The target was a bacterial universal stress protein: MYSKILVPLDGSTRAETILPHALSLATKYQAKLLLLQVVEPVVAMVTPYDMVPYVDNEAAERQLQEARSYLASKEGEVRGQGINVKTIVESGPVVTAILDVAEREKADLIAMASHGRTGLSRVFYGSVAAGILHKADRPLLLIRASD

The starting design was a 94-residue minibinder: GKSPREIIDIVRDFFRDVAALYLSPEQQRAQEARFETFAESLLRFGLVSVVVEGNELAPEGSALSIWLRWLERRYGDDPRFRRLWRRLLRRLAQ

Here is the predicted structure of the unmutated complex.
């Protein structure tokens, strides 16, 4: 049923709650996992009179390097279980990047955790999950993250 | 659709015209130089995407679209800005 499963992660243990589910599906269907982290650099105005903001390039580069290191660690864990895996780091808007990678890599499932804010258990996990749901043109597995 | 550099070129033209409405020539040159630094970062980190839906900029969260919406909120009551804004959206939608 599934041959390539895109698994967006963000370095948090809550997002990682998708991994046992993705691994189970990958084992059952002999599917490849695509582990993706999207980095969104911070953009800020310096003064109220500035018309143009800036991007903190040094912080953005650190975020990218941290994402690469994080996914390399997860890649090792997944390969240790005998699962075919590829890691992908992108920068840009999260929903757009996830959908673009899914199309580019020909993923046939997007599997991710949805996580409610602390103390608001009925609230849908972030705008990312909602954005994916509204725009996805392929199967989506969305789990509610465990606290 | 448009390449990130094509999008930046369209936005540069728009920003130049907006700056001319509100800034002295010296201030305008300074802010245009800041725009070039900002544009380099947007290109480097893939923050250039924008989506036009009808006559509006979609609420997509790229750094470029966030900044453009900030300009609209700040200057959008000025009819002169509104003419420039409509031209921007037309060019982005082409």
């Amino acid at each position: 049923m599934y041959s390539k499963i895109l698994v967006p992660l963000d370095g948090s243990t809550r997002a990682e709650t998708i991994l046992p589910h993705a691994l189970s599906l990958a084992t059952k269907y002999q599917a490849k996992l695509l582990l993706l982290q999207v980095v969104e650099p911070v953009v800020a105005m310096v003064t109220p009179y500035d018309m143009v903001p800036y991007v903190d390039n040094e912080a953005a580069e650190r975020q990218l390097q941290e994402a690469r290191s994080y996914l390399a660690s997860k890649e090792g864990e997944v390969r240790g279980q005998g699962i075919n895996v590829k890691t992908i780091v992108e920068s840009g808007p999260v929903v757009t990047a996830i959908l673009d990678v899914a199309e580019r890599e020909k993923a046939d499932l997007i599997a991710m955790a949805s996580h409610g804010r602390t103390g608001l258990s009925r609230v849908f996990y972030g705008s990312v999950a909602a954005g994916i749901l509204h725009k996805a043109d392929r199967p989506l597995l969305l789990i509610r993250a465990s606290d | 659709g448009k390449s990130p550099r094509e999008i930046i070129d369209i936005v540069r033209d728009f920003f130049r015209d907006v700056a001319a409405l509100y800034l002295s020539p010296e201030q305008q040159r300074a802010q245009e130089a800041r725009f070039e630094t900002f544009a380099e970062s947007l290109l480097r980190f893939g923050l250039v995407s924008v989506v036009v839906e009808g006559n509006e900029l979609a609420p997509e969260g790229s750094a470029l679209s966030i900044w453009l919406r900030w300009l609209e909120r700040r200057y959008g009551d000025d009819p002169r800005f509104r003419r420039l804004w409509r031209r921007l959206l037309r060019r982005l939608a082409q």

The site centred on a largely nonpolar target loop carrying P41, V43, M45, D50, M51, V52, P53 and V55. Beside it lay a helix bearing N57, A60, E61 and L64, and a strand leading from S91 into G92 and P93. The binder engaged this surface mainly through its second and third helices. All structures and binding changes described here were predicted by computation, not observed in experiments. Each design was made from, and compared with, the best one so far, called the template.

Q31N+R34N was predicted to bind worse. Q31 had hydrogen-bonded to the backbone of target M51 and V52, while R34 formed a salt bridge with D50 and bonded to the V52 backbone. The shorter asparagines kept only the bond to M51 and some packing on V52. Lost reach and lost charge were both plausible causes.

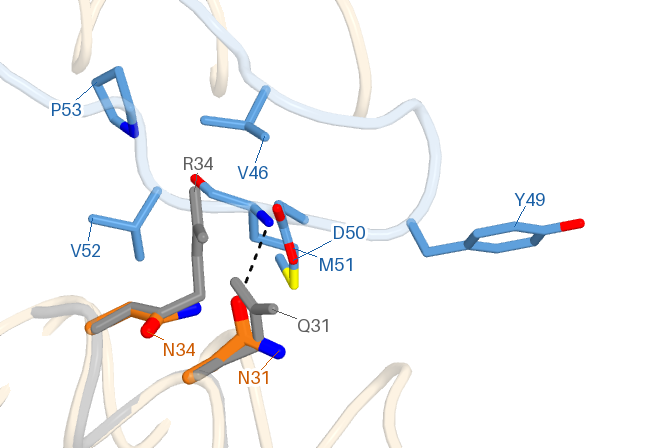
Q31N+R34N beside target D50, M51 and V52, with old side chains gray, new ones orange and target residues blue. In every panel, a dashed line is a polar contact in that particular model; some don't hold up in repeat predictions, and the text doesn't count them.

With L47K, the modelled interface deteriorated sharply, and the binder could not be placed reliably. The leucine had rested on target P41, whose nonpolar ring was probably a poor partner for a charged side chain.

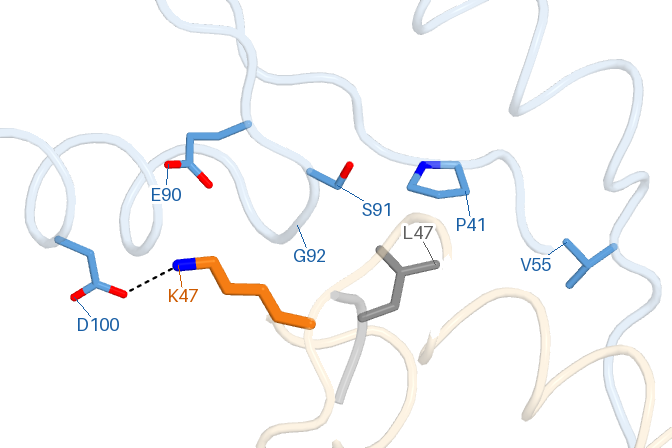
L47K near target P41, S91 and G92.

F45W+G46N was expected to be a stronger binder and became the template. F45 had lain among target P41, V55, N57, A60, E61 and L64. Tryptophan kept much of that packing and the backbone bond to S91, added a hydrogen bond to N57, and made a backbone-to-backbone bond with G92. Where glycine had hardly reached the target, N46 bonded to the S91 backbone. A large ring able to donate a hydrogen bond seemed well suited to this partly polar pocket, although either change could have supplied the gain.

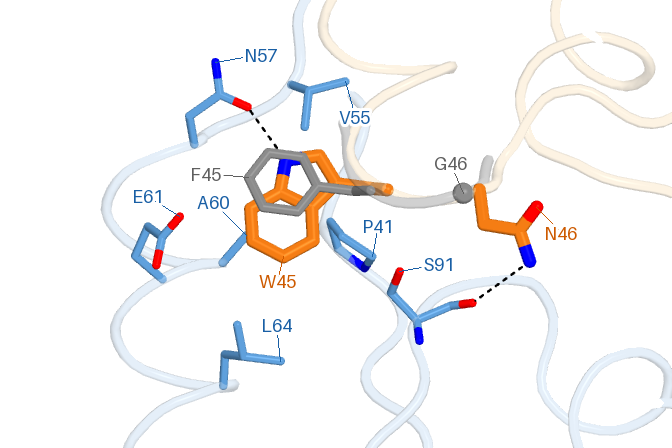
F45W+G46N with target P41, N57, A60, E61, L64 and S91.

F15Y+W45M was predicted to bind far worse, with no dependable model of the complex. F15 had packed on target M51 and V52, where an added hydroxyl may have been hard to accommodate. At binder position 45, flexible methionine offered neither the broad face of tryptophan nor its hydrogen-bond donor.

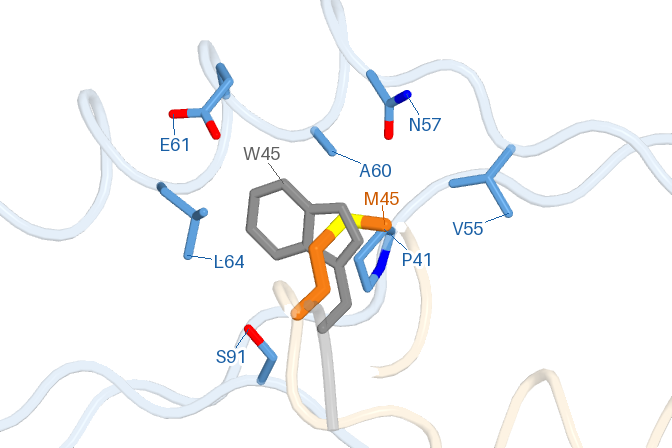
W45M among target P41, N57, A60, E61 and L64.

W67A+L71M was expected to reduce affinity. W67 had covered target V52 and P53 and bonded to the M51 backbone, whereas alanine touched only P53. The binder's M71 packed on target M51, which leucine had only grazed, but this apparently did not make up for so small a residue at 67.

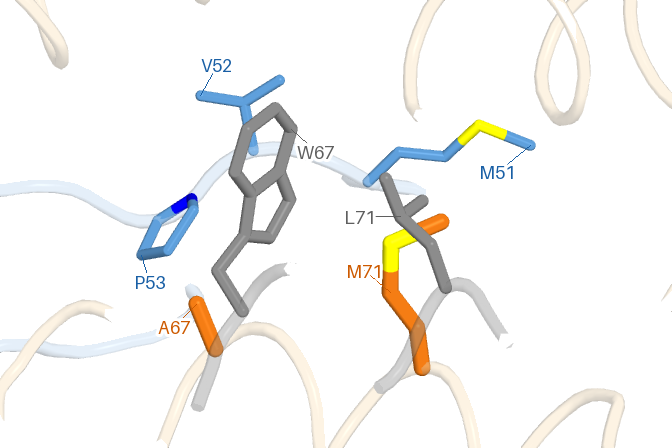
W67A+L71M beside target M51, V52 and P53.

The modelled interface deteriorated greatly with S41T+S62T. The binder's T41 still packed on target V55 and bonded to N57, as serine had, and T62 settled against P93. However, the hydrogen bonds from binder W45 to target N57 and from N46 to S91 disappeared. An added methyl group may have disturbed that neighbouring pocket, though the contacts did not fully explain so large a decline.

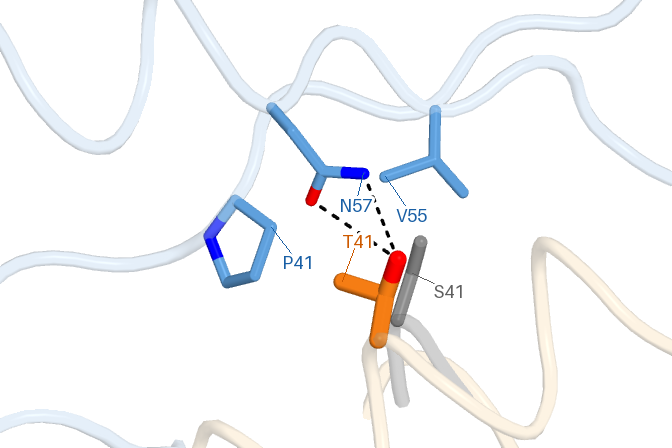
S41T with target P41, V55 and N57.

A63D+L71W left predicted binding about the same, and the template was kept. Aspartate lay against target V43 as alanine had. W71 gained packing on target M51, while binder F15 and Y75 lost theirs, which suggested an exchange of partners around the methionine with little net benefit.

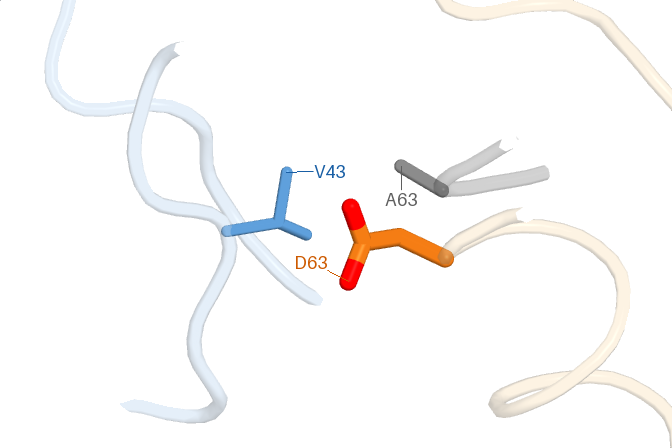
A63D next to target V43.

F35M+F38G was expected to be a much weaker binder, and its position on the target was uncertain. F35 had only brushed target V52, but F38 had spanned V52, P53 and V55. Glycine removed that nonpolar cover and tends to destabilize helices, making it the likelier cause.

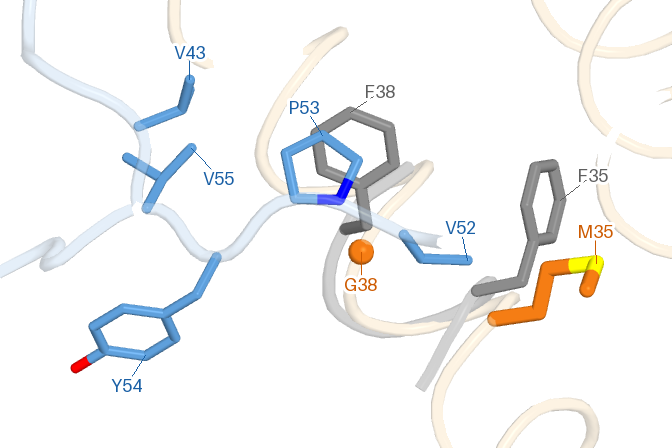
F35M+F38G beside target V52, P53 and V55.

F35L+F38M was predicted to bind worse. L35 now packed on target V52, and M38 retained V52 and P53 but no longer reached V55. Methionine appeared to be only a partial substitute for the flat aromatic ring.

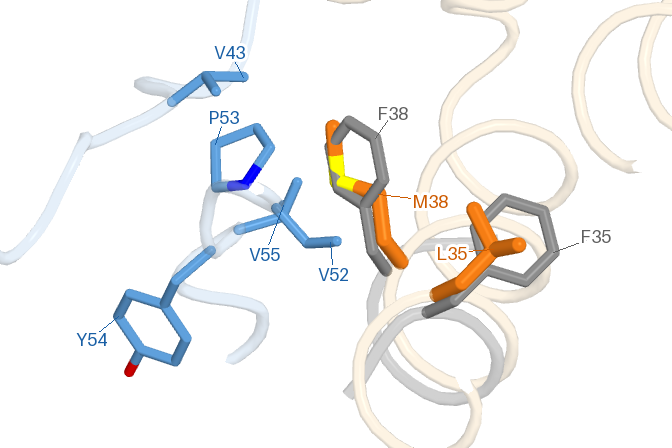
F35L+F38M with target V52, P53 and V55.

Q31L+F38I was expected to reduce affinity severely and gave no trustworthy binding arrangement. Leucine could not reproduce the hydrogen bond from Q31 to the backbone of target M51, and short, branched isoleucine probably could not span V52, P53 and V55. Every replacement of F38 had accompanied a predicted loss, though always alongside another change.

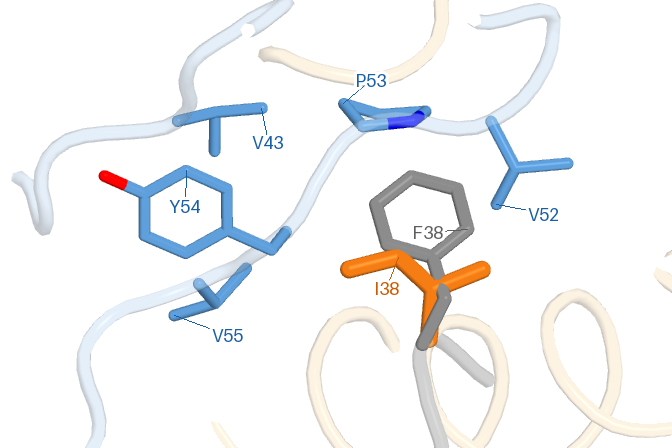
F38I near target V52, P53 and V55.

With W67L, the modelled interface improved, and this design became the template. Leucine gave up the hydrogen bond to the backbone of target M51 and the contact with V52, keeping P53. Meanwhile, binder I66 came to pack on target V43 and M45, and Q31 on M51. A medium-sized side chain may have let its neighbours settle closer while still filling space that alanine had left empty.

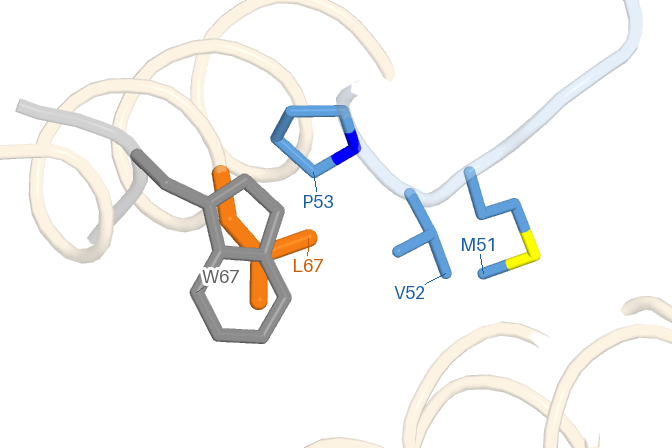
W67L beside target M51, V52 and P53.

L23T made little difference to expected affinity and was not carried forward. Threonine largely withdrew from target M51, on which leucine had packed. That contact seemed dispensable, perhaps because other binder residues also surrounded the methionine.

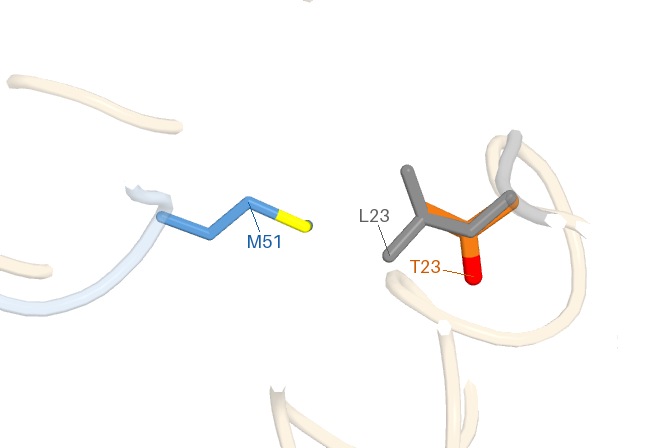
L23T next to target M51.

W45Q+W70R was predicted to bind much worse, and the complex could not be modelled with confidence. W45 had filled the pocket between target P41 and the helix, while W70 had covered target M45 and M51. Glutamine and arginine could form hydrogen bonds, but probably could not replace these broad packing surfaces.

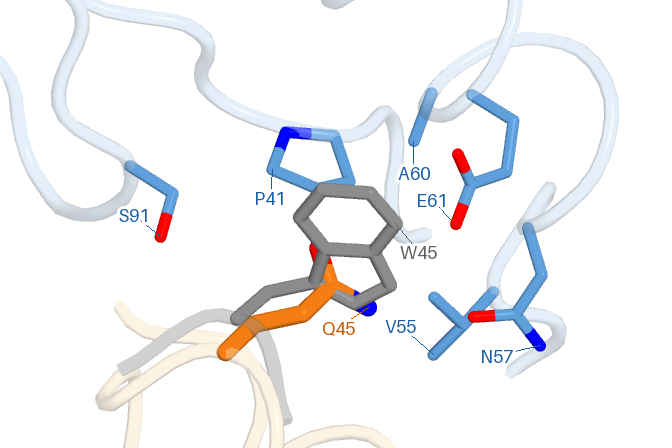
W45Q laid onto the template's pose, with target P41, N57, A60, E61 and S91.

A19F was expected to be a far weaker binder. Phenylalanine packed on target M51 and V52, where alanine had made scant contact. Yet binder F15 and Q31 lost their packing on M51, and R34 its packing on D50, even as F35 and Y75 gained contacts. The new ring may have crowded an already occupied region.

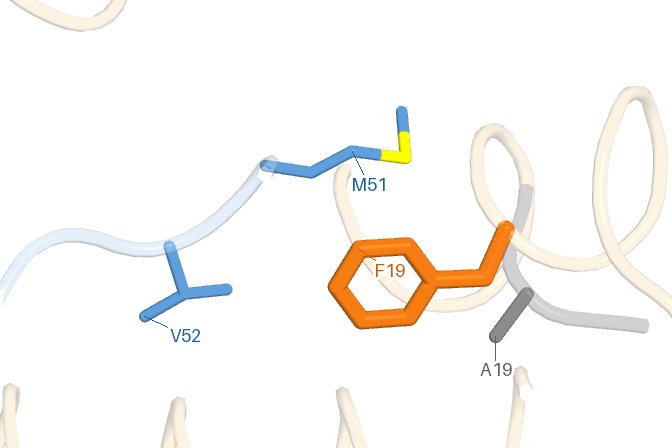
A19F beside target M51 and V52.

R44L was predicted to bind worse. Arginine had packed against target E61 and formed a salt bridge with it, whereas leucine merely skimmed N57 and S91. This isolated change pointed to the value of a long, positively charged side chain opposite the glutamate.

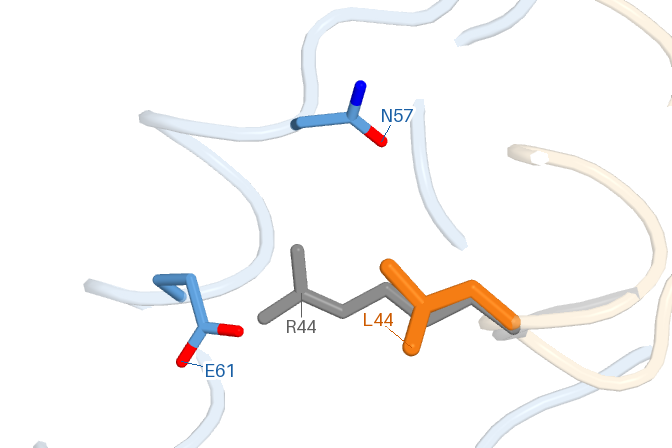
R44L with target N57 and E61.

L71Q+Y75W was expected to enhance affinity and was adopted. Q71 packed on target M51, as leucine had in the template, while W75 made a contact with M51 that tyrosine had nearly lost. Binder Q31 also gained packing on D50. The larger ring plausibly enclosed the methionine more fully, but neither change was tried alone.

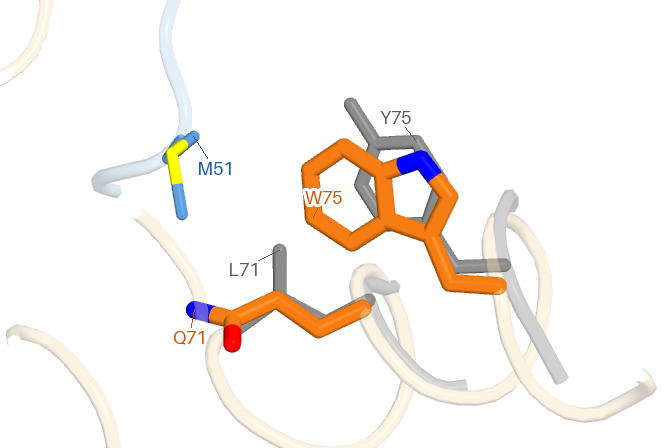
L71Q+Y75W around target M51.

The best design overall thus carried F45W+G46N+W67L+L71Q+Y75W. It had a confidently modelled interface and was predicted to bind far better than the starting design.

Its sequence was: GKSPREIIDIVRDFFRDVAALYLSPEQQRAQEARFETFAESLLRWNLVSVVVEGNELAPEGSALSILLRWQERRWGDDPRFRRLWRRLLRRLAQ

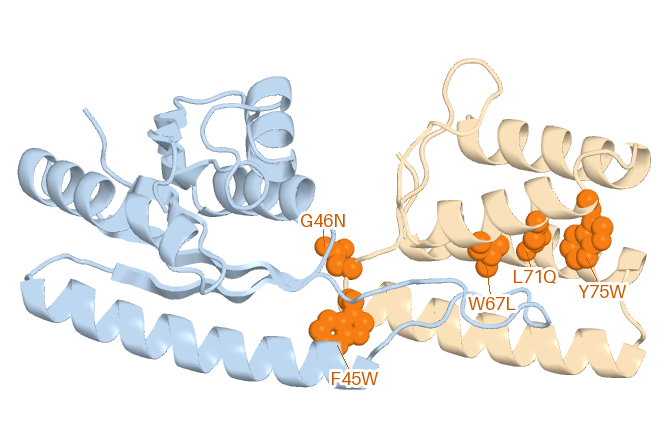
The whole final complex, with the target pale blue, the binder pale orange and the side chains that differ from the start as orange spheres.

The predictions favored a binder with large aromatic side chains in two places: tryptophan at 45, between target P41 and the helix, and phenylalanine at 38, across target V52, P53 and V55. Leucine suited position 47 against P41 and position 67 against P53. Around target M51, the favored set was F15, W70, Q71 and W75, with a small residue at 19, while positions 23 and 63 appeared more tolerant.

The preferred polar residues each had a specific target partner: R34 with D50, R44 with E61, Q31 with the M51 backbone, S41 with N57 and N46 with the S91 backbone. Apart from R44, their support came from paired changes, as did that for the aromatic residues. The predictions argued against shrinking the side chains at 38 and 45, placing lysine against target P41, removing the positive charges opposite D50 and E61, and adding bulk at 19 or at 41 and 62 together, even where that bulk made new contacts.